# Mutating a nanobody against a Roseivivax Hpt domain-containing protein

Our target is an Hpt domain-containing protein from Roseivivax, possibly just one domain of it: MAPISMLAPQEPARLDIEILSDLYGDMGPSAAEEAVCRAMEELALRLAEAERAFRGDDWLELGNGLRRVTAIARQIGMVGLVRVARDCRACLEAGDSVALAATLARLLRTGEKSLLALWDRPGLLP

Our starting binder is this nanobody: QVQLVEYGGGSVQAGGYLRLSCVASGSIPVSPSMGWYRQAPGKERELVASITFINTTNYADSVKGRFTISRDNAKNTVYLQMNSLKPEDTAVYYCAARSFSPSRREYWGQGTQVTVSS

Computed backbone of the complex, before any changes:
Amino acid sequence: MAPISMLAPQEPARLDIEILSDLYGDMGPSAAEEAVCRAMEELALRLAEAERAFRGDDWLELGNGLRRVTAIARQIGMVGLVRVARDCRACLEAGDSVALAATLARLLRTGEKSLLALWDRPGLLP
Amino acid sequence: QVQLVEYGGGSVQAGGYLRLSCVASGSIPVSPSMGWYRQAPGKERELVASITFINTTNYADSVKGRFTISRDNAKNTVYLQMNSLKPEDTAVYYCAARSFSPSRREYWGQGTQVTVSS
């Protein structure tokens, strides 16, 4: 098993703080916190499912997973992850298997960084 | 709430093997990372191995090549396969999990004793 790089972010995950601030203002702190935490949990699940779909050559389920990842990421302001998910979907639609493998690996790394950055971010979650 | 229970500890001879398991229960099916820590008498608790929800692993230098962490997300269970055990591996081994829950960000098990005799 090759060593995987440390999970500490070398650069900030690209988060749109205004989207998060709007959620907290619209819902109130307690409800927004619960919604963000549920979205983070769902995102982690969908990223893991996308990896499994890719390994199993289940391109329909991969496409479904990428759409779900995009939607969740958008809801909680993970704008960098949205961009990578769009690139991955474009590679899937083009049938470019080499680019798909590369963009999926980037998606998983970016998703991991984004979740940990949001989870560890002071002042956004209590 | 996530509750962690360790299984598989015990006594073995040097050069032997053990497999620890950690079962996480509760309503959270995926945690950002889970891992194993150990504490020998008179020493500080140290990370042994960790694994994320996408199977990114990290190991202490002292166990690389001998220990393997793995995860079964369907069972919400983390395993630690410990091969080529040394007396220096003797410690209480603790399972830990980070949580997406806003009320509690990490959980610890009660620990399981591993004793490696020469």
């Amino acid at each position: 098993m090759a060593p995987i790089s440390m999970l500490a972010p070398q650069e900030p995950a690209r988060l749109d703080i205004e989207i998060l601030s709007d959620l907290y203002g619209d819902m109130g702190p307690s409800a927004a916190e619960e919604a963000v935490c549920r979205a983070m949990e769902e995102l982690a699940l969908r990223l893991a499912e996308a990896e499994r779909a890719f390994r199993g050559d289940d391109w329909l389920e991969l496409g479904n997973g990428l759409r779900r990842v995009t939607a969740i990421a958008r809801q909680i302001g993970m704008v960098g992850l949205v961009r990578v998910a769009r690139d991955c979907r474009a590679c899937l639609e083009a049938g470019d298997s080499v680019a798909l493998a590369a963009t999926l690996a980037r998606l998983l790394r970016t998703g991991e960084k984004s979740l940990l950055a949001l989870w560890d971010r002071p002042g956004l979650l209590p | 709430q996530v509750q962690l229970v360790e299984y598989g500890g015990g006594s073995v001879q040097a050069g032997g093997y053990l497999r620890l398991s950690c079962v996480a229960s509760g309503s959270i099916p995926v945690s950002p990372s889970m891992g194993w820590y150990r504490q020998a008498p008179g020493k500080e608790r140290e990370l042994v191995a960790s694994i994320t929800f996408i199977n990114t692993t990290n190991y202490a230098d002292s166990v690389k090549g001998r220990f393997t962490i793995s995860r079964d997300n369907a069972k919400n269970t983390v395993y630690l396969q410990m091969n080529s055990l040394k007396p220096e591996d003797t410690a209480v081994y603790y399972c830990a999990a980070r949580s997406f829950s806003p009320s509690r960000r990490e959980y610890w098990g009660q620990g399981t004793q591993v004793t490696v005799s020469s």

Numbering runs sequentially along each chain, rather than by an antibody scheme. Every structure and outcome here is a computed prediction, not a measurement.

The site is mostly helical. The binder's CDR1 lies against target E41 and L45, CDR2 gathers around E112, and CDR3 stretches from E33 to W119 and D120. Each candidate is made from, and compared with, the best design so far, which we call the parent sequence.

## P32L

With P32L, the predicted affinity for the target rises sharply. The CDR1 proline only grazes target L116 and W119, whereas leucine packs against both. The longer hydrophobic side chain probably fills space that proline leaves open. Binder P102 loses its contact with target E33, but L32 enters the parent sequence.

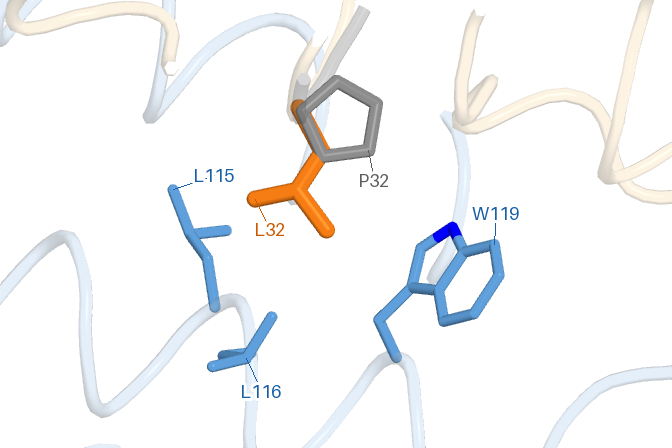
P32L near target L115, L116 and W119, with the old side chain gray, the new one orange and target residues blue. Each close-up shows one of several predicted models, with close polar atoms joined by dashes; a bond that most other predictions lack is treated as absent in the text.

## R98W/S99W

It seems from the model that R98W/S99W is strongly unfavorable to binding. In CDR3, R98 rests on target W119, and S99 hydrogen-bonds to it through the backbone. W98 finds no stable partner, and W99 merely brushes W119. The pose shifts, and binder L32 comes off target L116 and W119. Two indole rings may be too bulky here, so we keep the parent sequence.

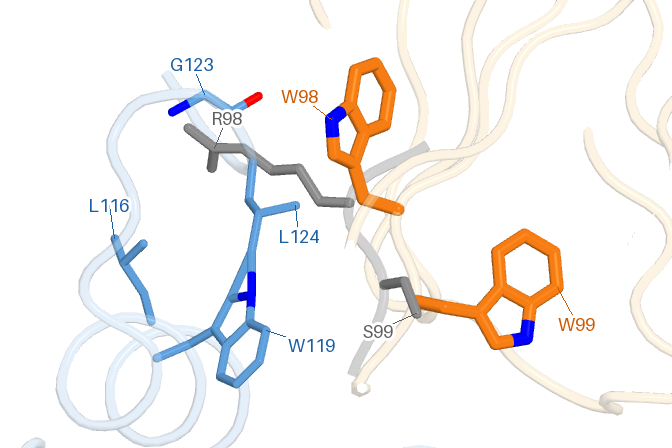
R98W/S99W with target L116, W119, G123 and L124.

## F53H

In silico, F53H should lower affinity considerably. This CDR2 phenylalanine nestles among target A44, L47, E112 and L115, while histidine retains only A44. CDR3 contacts also rearrange. A smaller, more polar ring appears to fit this largely hydrophobic pocket poorly, and F53 stays.

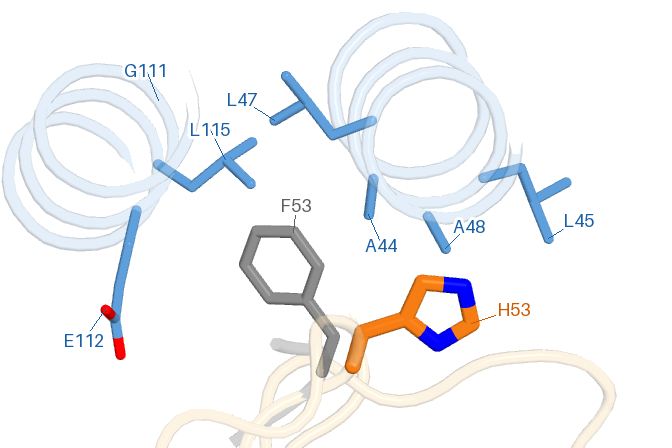
F53H among target A44, L47, E112 and L115.

## V30I

The predicted binding call for V30I is a gain. Valine in CDR1 lies on target A44 and L45, and isoleucine lies on E41 and A44. The extra carbon may fit the helix more snugly, though this exchange of partners does not itself explain the improvement. We carry I30 forward.

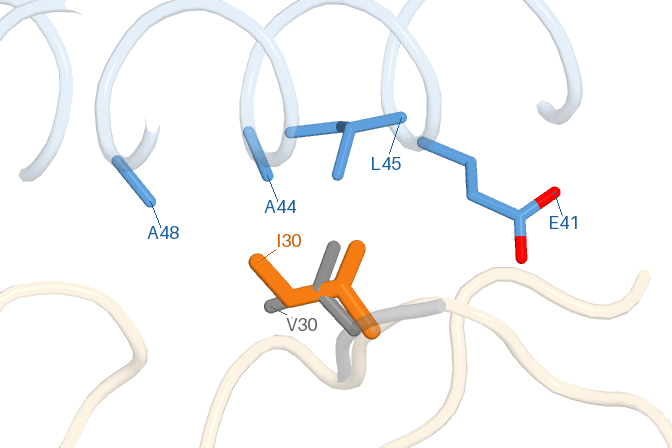
V30I beside target E41, A44, L45 and A48.

## P29R/S99V

With P29R/S99V, the modelled affinity rises. Like proline, R29 packs on target E41, but it adds a backbone hydrogen bond there and a salt bridge to E42, despite the positive target R46 nearby. Binder I30 also gains a backbone bond to E41, while V99 preserves serine's backbone bond to target W119.

Proline has no amide hydrogen and restricts the backbone, so replacing it may help CDR1 settle. We cannot divide the credit between the mutations, and both join the parent sequence.

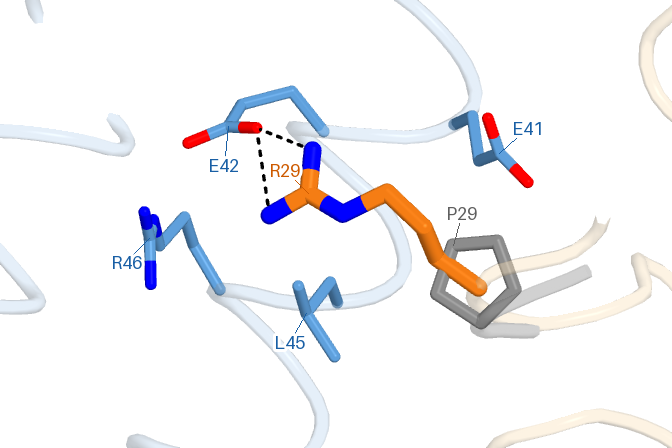
P29R beside target E41, E42, L45 and R46.

## I28L

I28L appears inconsequential for predicted binding. Either side chain only skims target E41, so reshaping this peripheral CDR1 residue probably has little to act on. We keep I28.

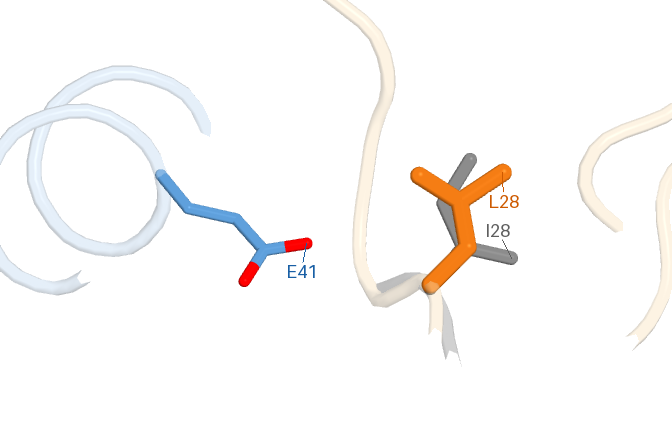
I28L near target E41.

## S101Y

In silico, S101Y should leave affinity about the same. The CDR3 serine hardly reaches target C37. Tyrosine packs along E34, C37, R38 and E41 and hydrogen-bonds to E34 and R38, while binder R104 gains a salt bridge to target E33.

Why no benefit? Binder I30 and R105 lose hydrogen bonds to target E41 and W119, respectively, and binder P102 leaves target C37. Gains and losses may cancel, and S101 stays.

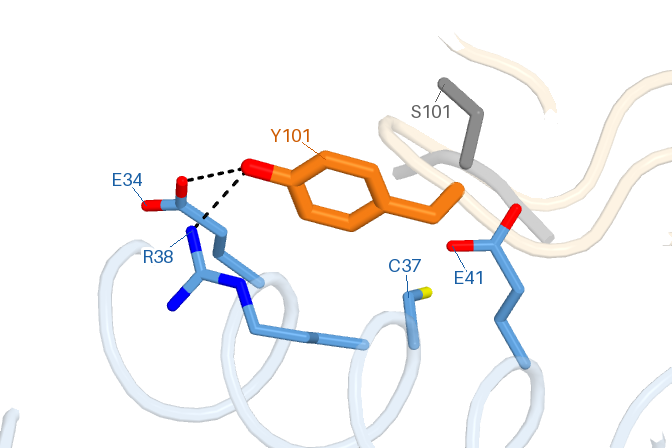
S101Y with target E34, C37, R38 and E41.

## R29F/I30V

The computed binding call for R29F/I30V is a loss. F29 keeps the packing and backbone bond at target E41 but cannot form the salt bridge to E42. V30 holds target A44 and L45 but lets go of E41. Either change could contribute, and valine has already fared worse than isoleucine here. The parent sequence stands.

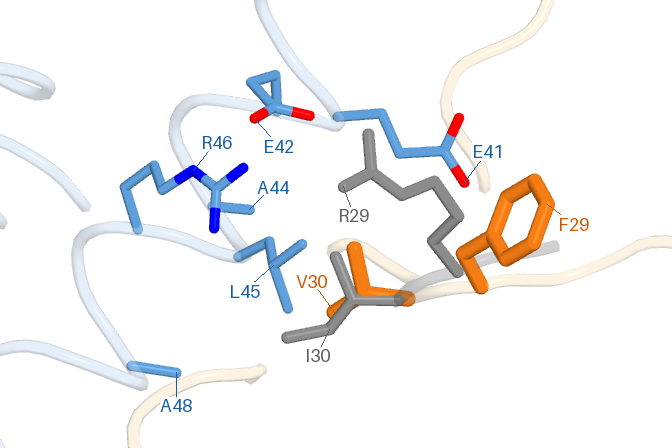
R29F/I30V with target E41, E42, A44 and L45.

## S101T/R105E

With S101T/R105E, the expected affinity stays roughly where it was. T101, like serine, scarcely meets target C37. E105 gives up arginine's packing on target W119 and its hydrogen bond to that residue's backbone. Binder R104, however, now packs on W119 and bonds to the backbone of target L118, which may compensate. Neither mutation is kept.

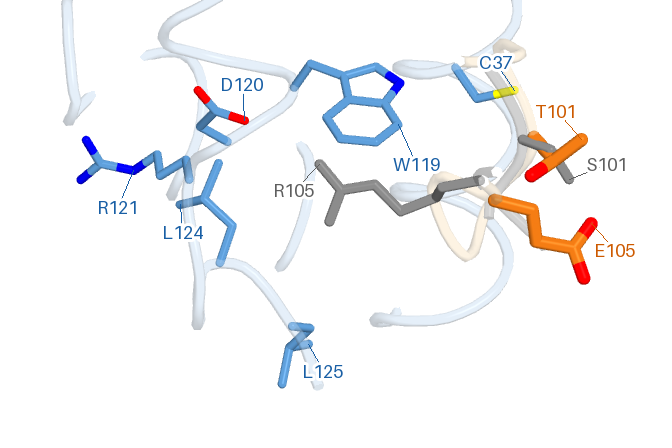
S101T/R105E with target C37, W119, D120 and R121.

## L32V/R105F

The model suggests that L32V/R105F is unfavorable to binding. The shorter V32 still reaches target W119 but not L116. F105 has only glancing contact with W119 and lacks arginine's hydrogen bond. Binder F100 gains a backbone bond to target R38, apparently too little to make up for this. We cannot say which mutation costs more, and we discard both.

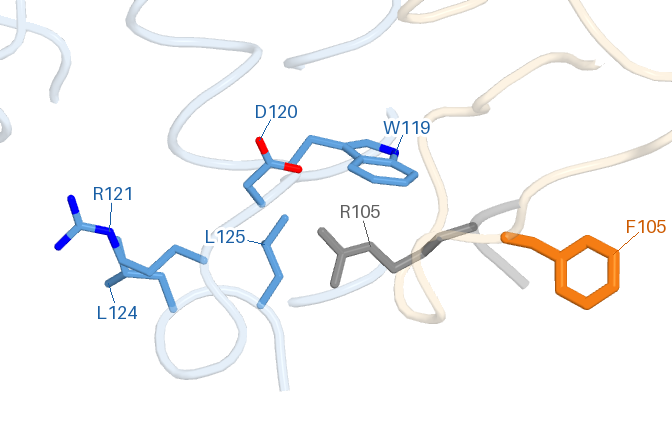
R105F near target W119, D120, R121 and L124.

## I28V/L32Q

In silico, I28V/L32Q should lower affinity. V28 remains at the fringe of target E41. Q32 loses leucine's packing on target L116 and W119, only brushing L116, and binder R104 replaces R105 against W119. A polar amide facing a hydrophobic patch is the likelier cause, although the pair does not isolate it. The parent sequence is unchanged.

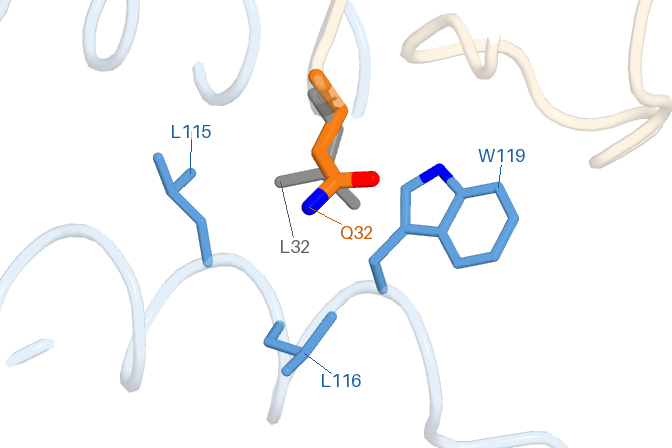
L32Q near target L115, L116 and W119.

## I54L

The predicted binding call for I54L is essentially no change. Both CDR2 side chains pack on target L108, with leucine trading E112 for A48. Binder I30 also loses its backbone bond to target E41. This spot seems to accept either hydrophobic shape, and we retain I54.

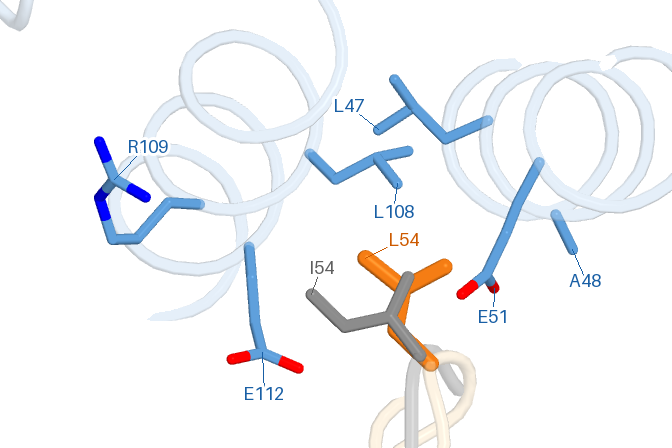
I54L among target A48, L108 and E112.

## R29K/S101T

With R29K/S101T, the computed affinity holds about steady. Lysine reproduces arginine's contacts with target E41 and its salt bridge to E42, without the close approach to target R46. T101 stays marginal at target C37, and binder R98 gains a salt bridge to target D120. Either positive side chain seems to serve at position 29, and we keep the parent sequence.

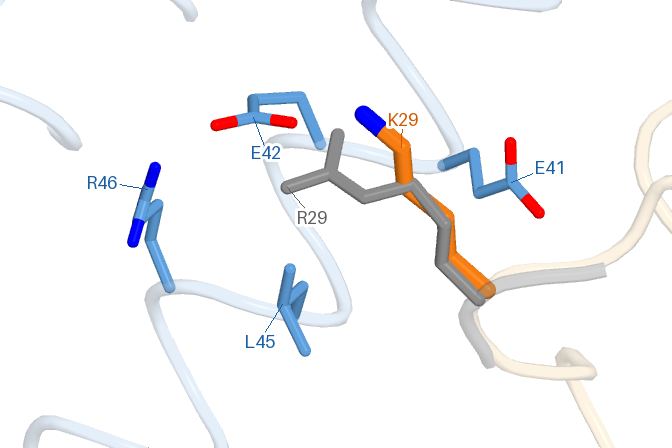
R29K beside target E41, E42, L45 and R46.

## T52S/T56R

T52S/T56R seems to make little difference to predicted binding. Both CDR2 threonines pack on target E112 and hydrogen-bond to it. S52 keeps only the bond, while R56 keeps the packing and forms a salt bridge instead. Binder L32 also slips off target L116. The new charge pair may simply offset these losses, and the threonines stay.

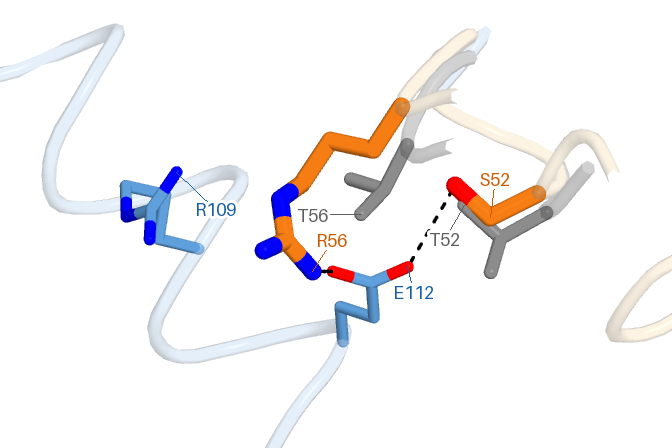
T52S/T56R with target R109 and E112.

## F100N

In silico, F100N should reduce affinity. The CDR3 phenylalanine spans target M40, E41, A44, L115 and W119, linking the two sides of the site. Asparagine holds only M40. Binder L32 picks up target L115, but a small polar side chain apparently cannot replace that ring. We keep F100.

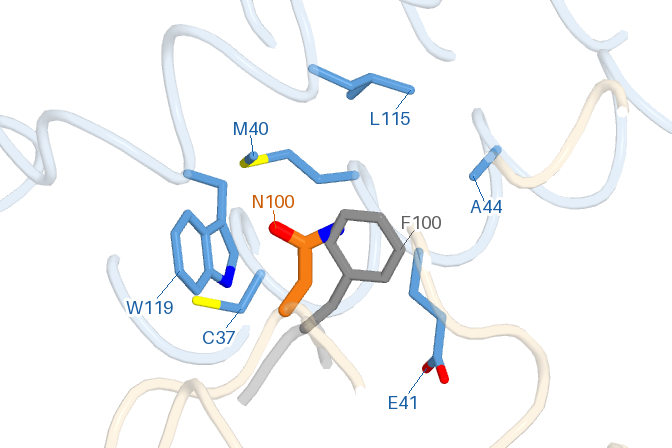
F100N among target M40, E41, A44, L115 and W119.

## What this target wants

The best design carries P29R/V30I/P32L/S99V, has a confidently modelled interface, and is predicted to bind far better than the start: QVQLVEYGGGSVQAGGYLRLSCVASGSIRISLSMGWYRQAPGKERELVASITFINTTNYADSVKGRFTISRDNAKNTVYLQMNSLKPEDTAVYYCAARVFSPSRREYWGQGTQVTVSS

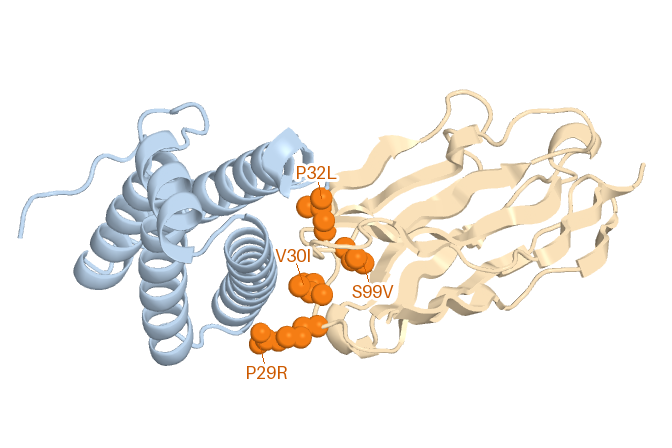
The final complex, with the target pale blue, the binder pale orange and side chains that differ from the start as orange spheres.

The predictions favor a hydrophobic center. Binder L32 covers target L116 and W119, while binder F53 and F100 both reach target A44 and L115. Beside them, isoleucine is preferred to valine at binder position 30, and either isoleucine or leucine suits position 54.

Around that center, the favored designs meet the target's glutamates with polar partners. Arginine or lysine at binder position 29 pairs with target E42, the CDR1 backbone bonds to E41, and binder positions 52 and 56 offer hydrogen bonds or a salt bridge to E112. CDR3 holds target W119 through the backbone at position 99 and the side chains of R98 and R105, though the latter seems replaceable when binder R104 steps in.

The predictions argue against smaller, polar residues at binder positions 53 and 100, against paired tryptophans at 98 and 99, and probably against shortening L32 or making it polar. The changes tried at positions 28 and 101 bring no predicted benefit, even when they add contacts at the edge of the site.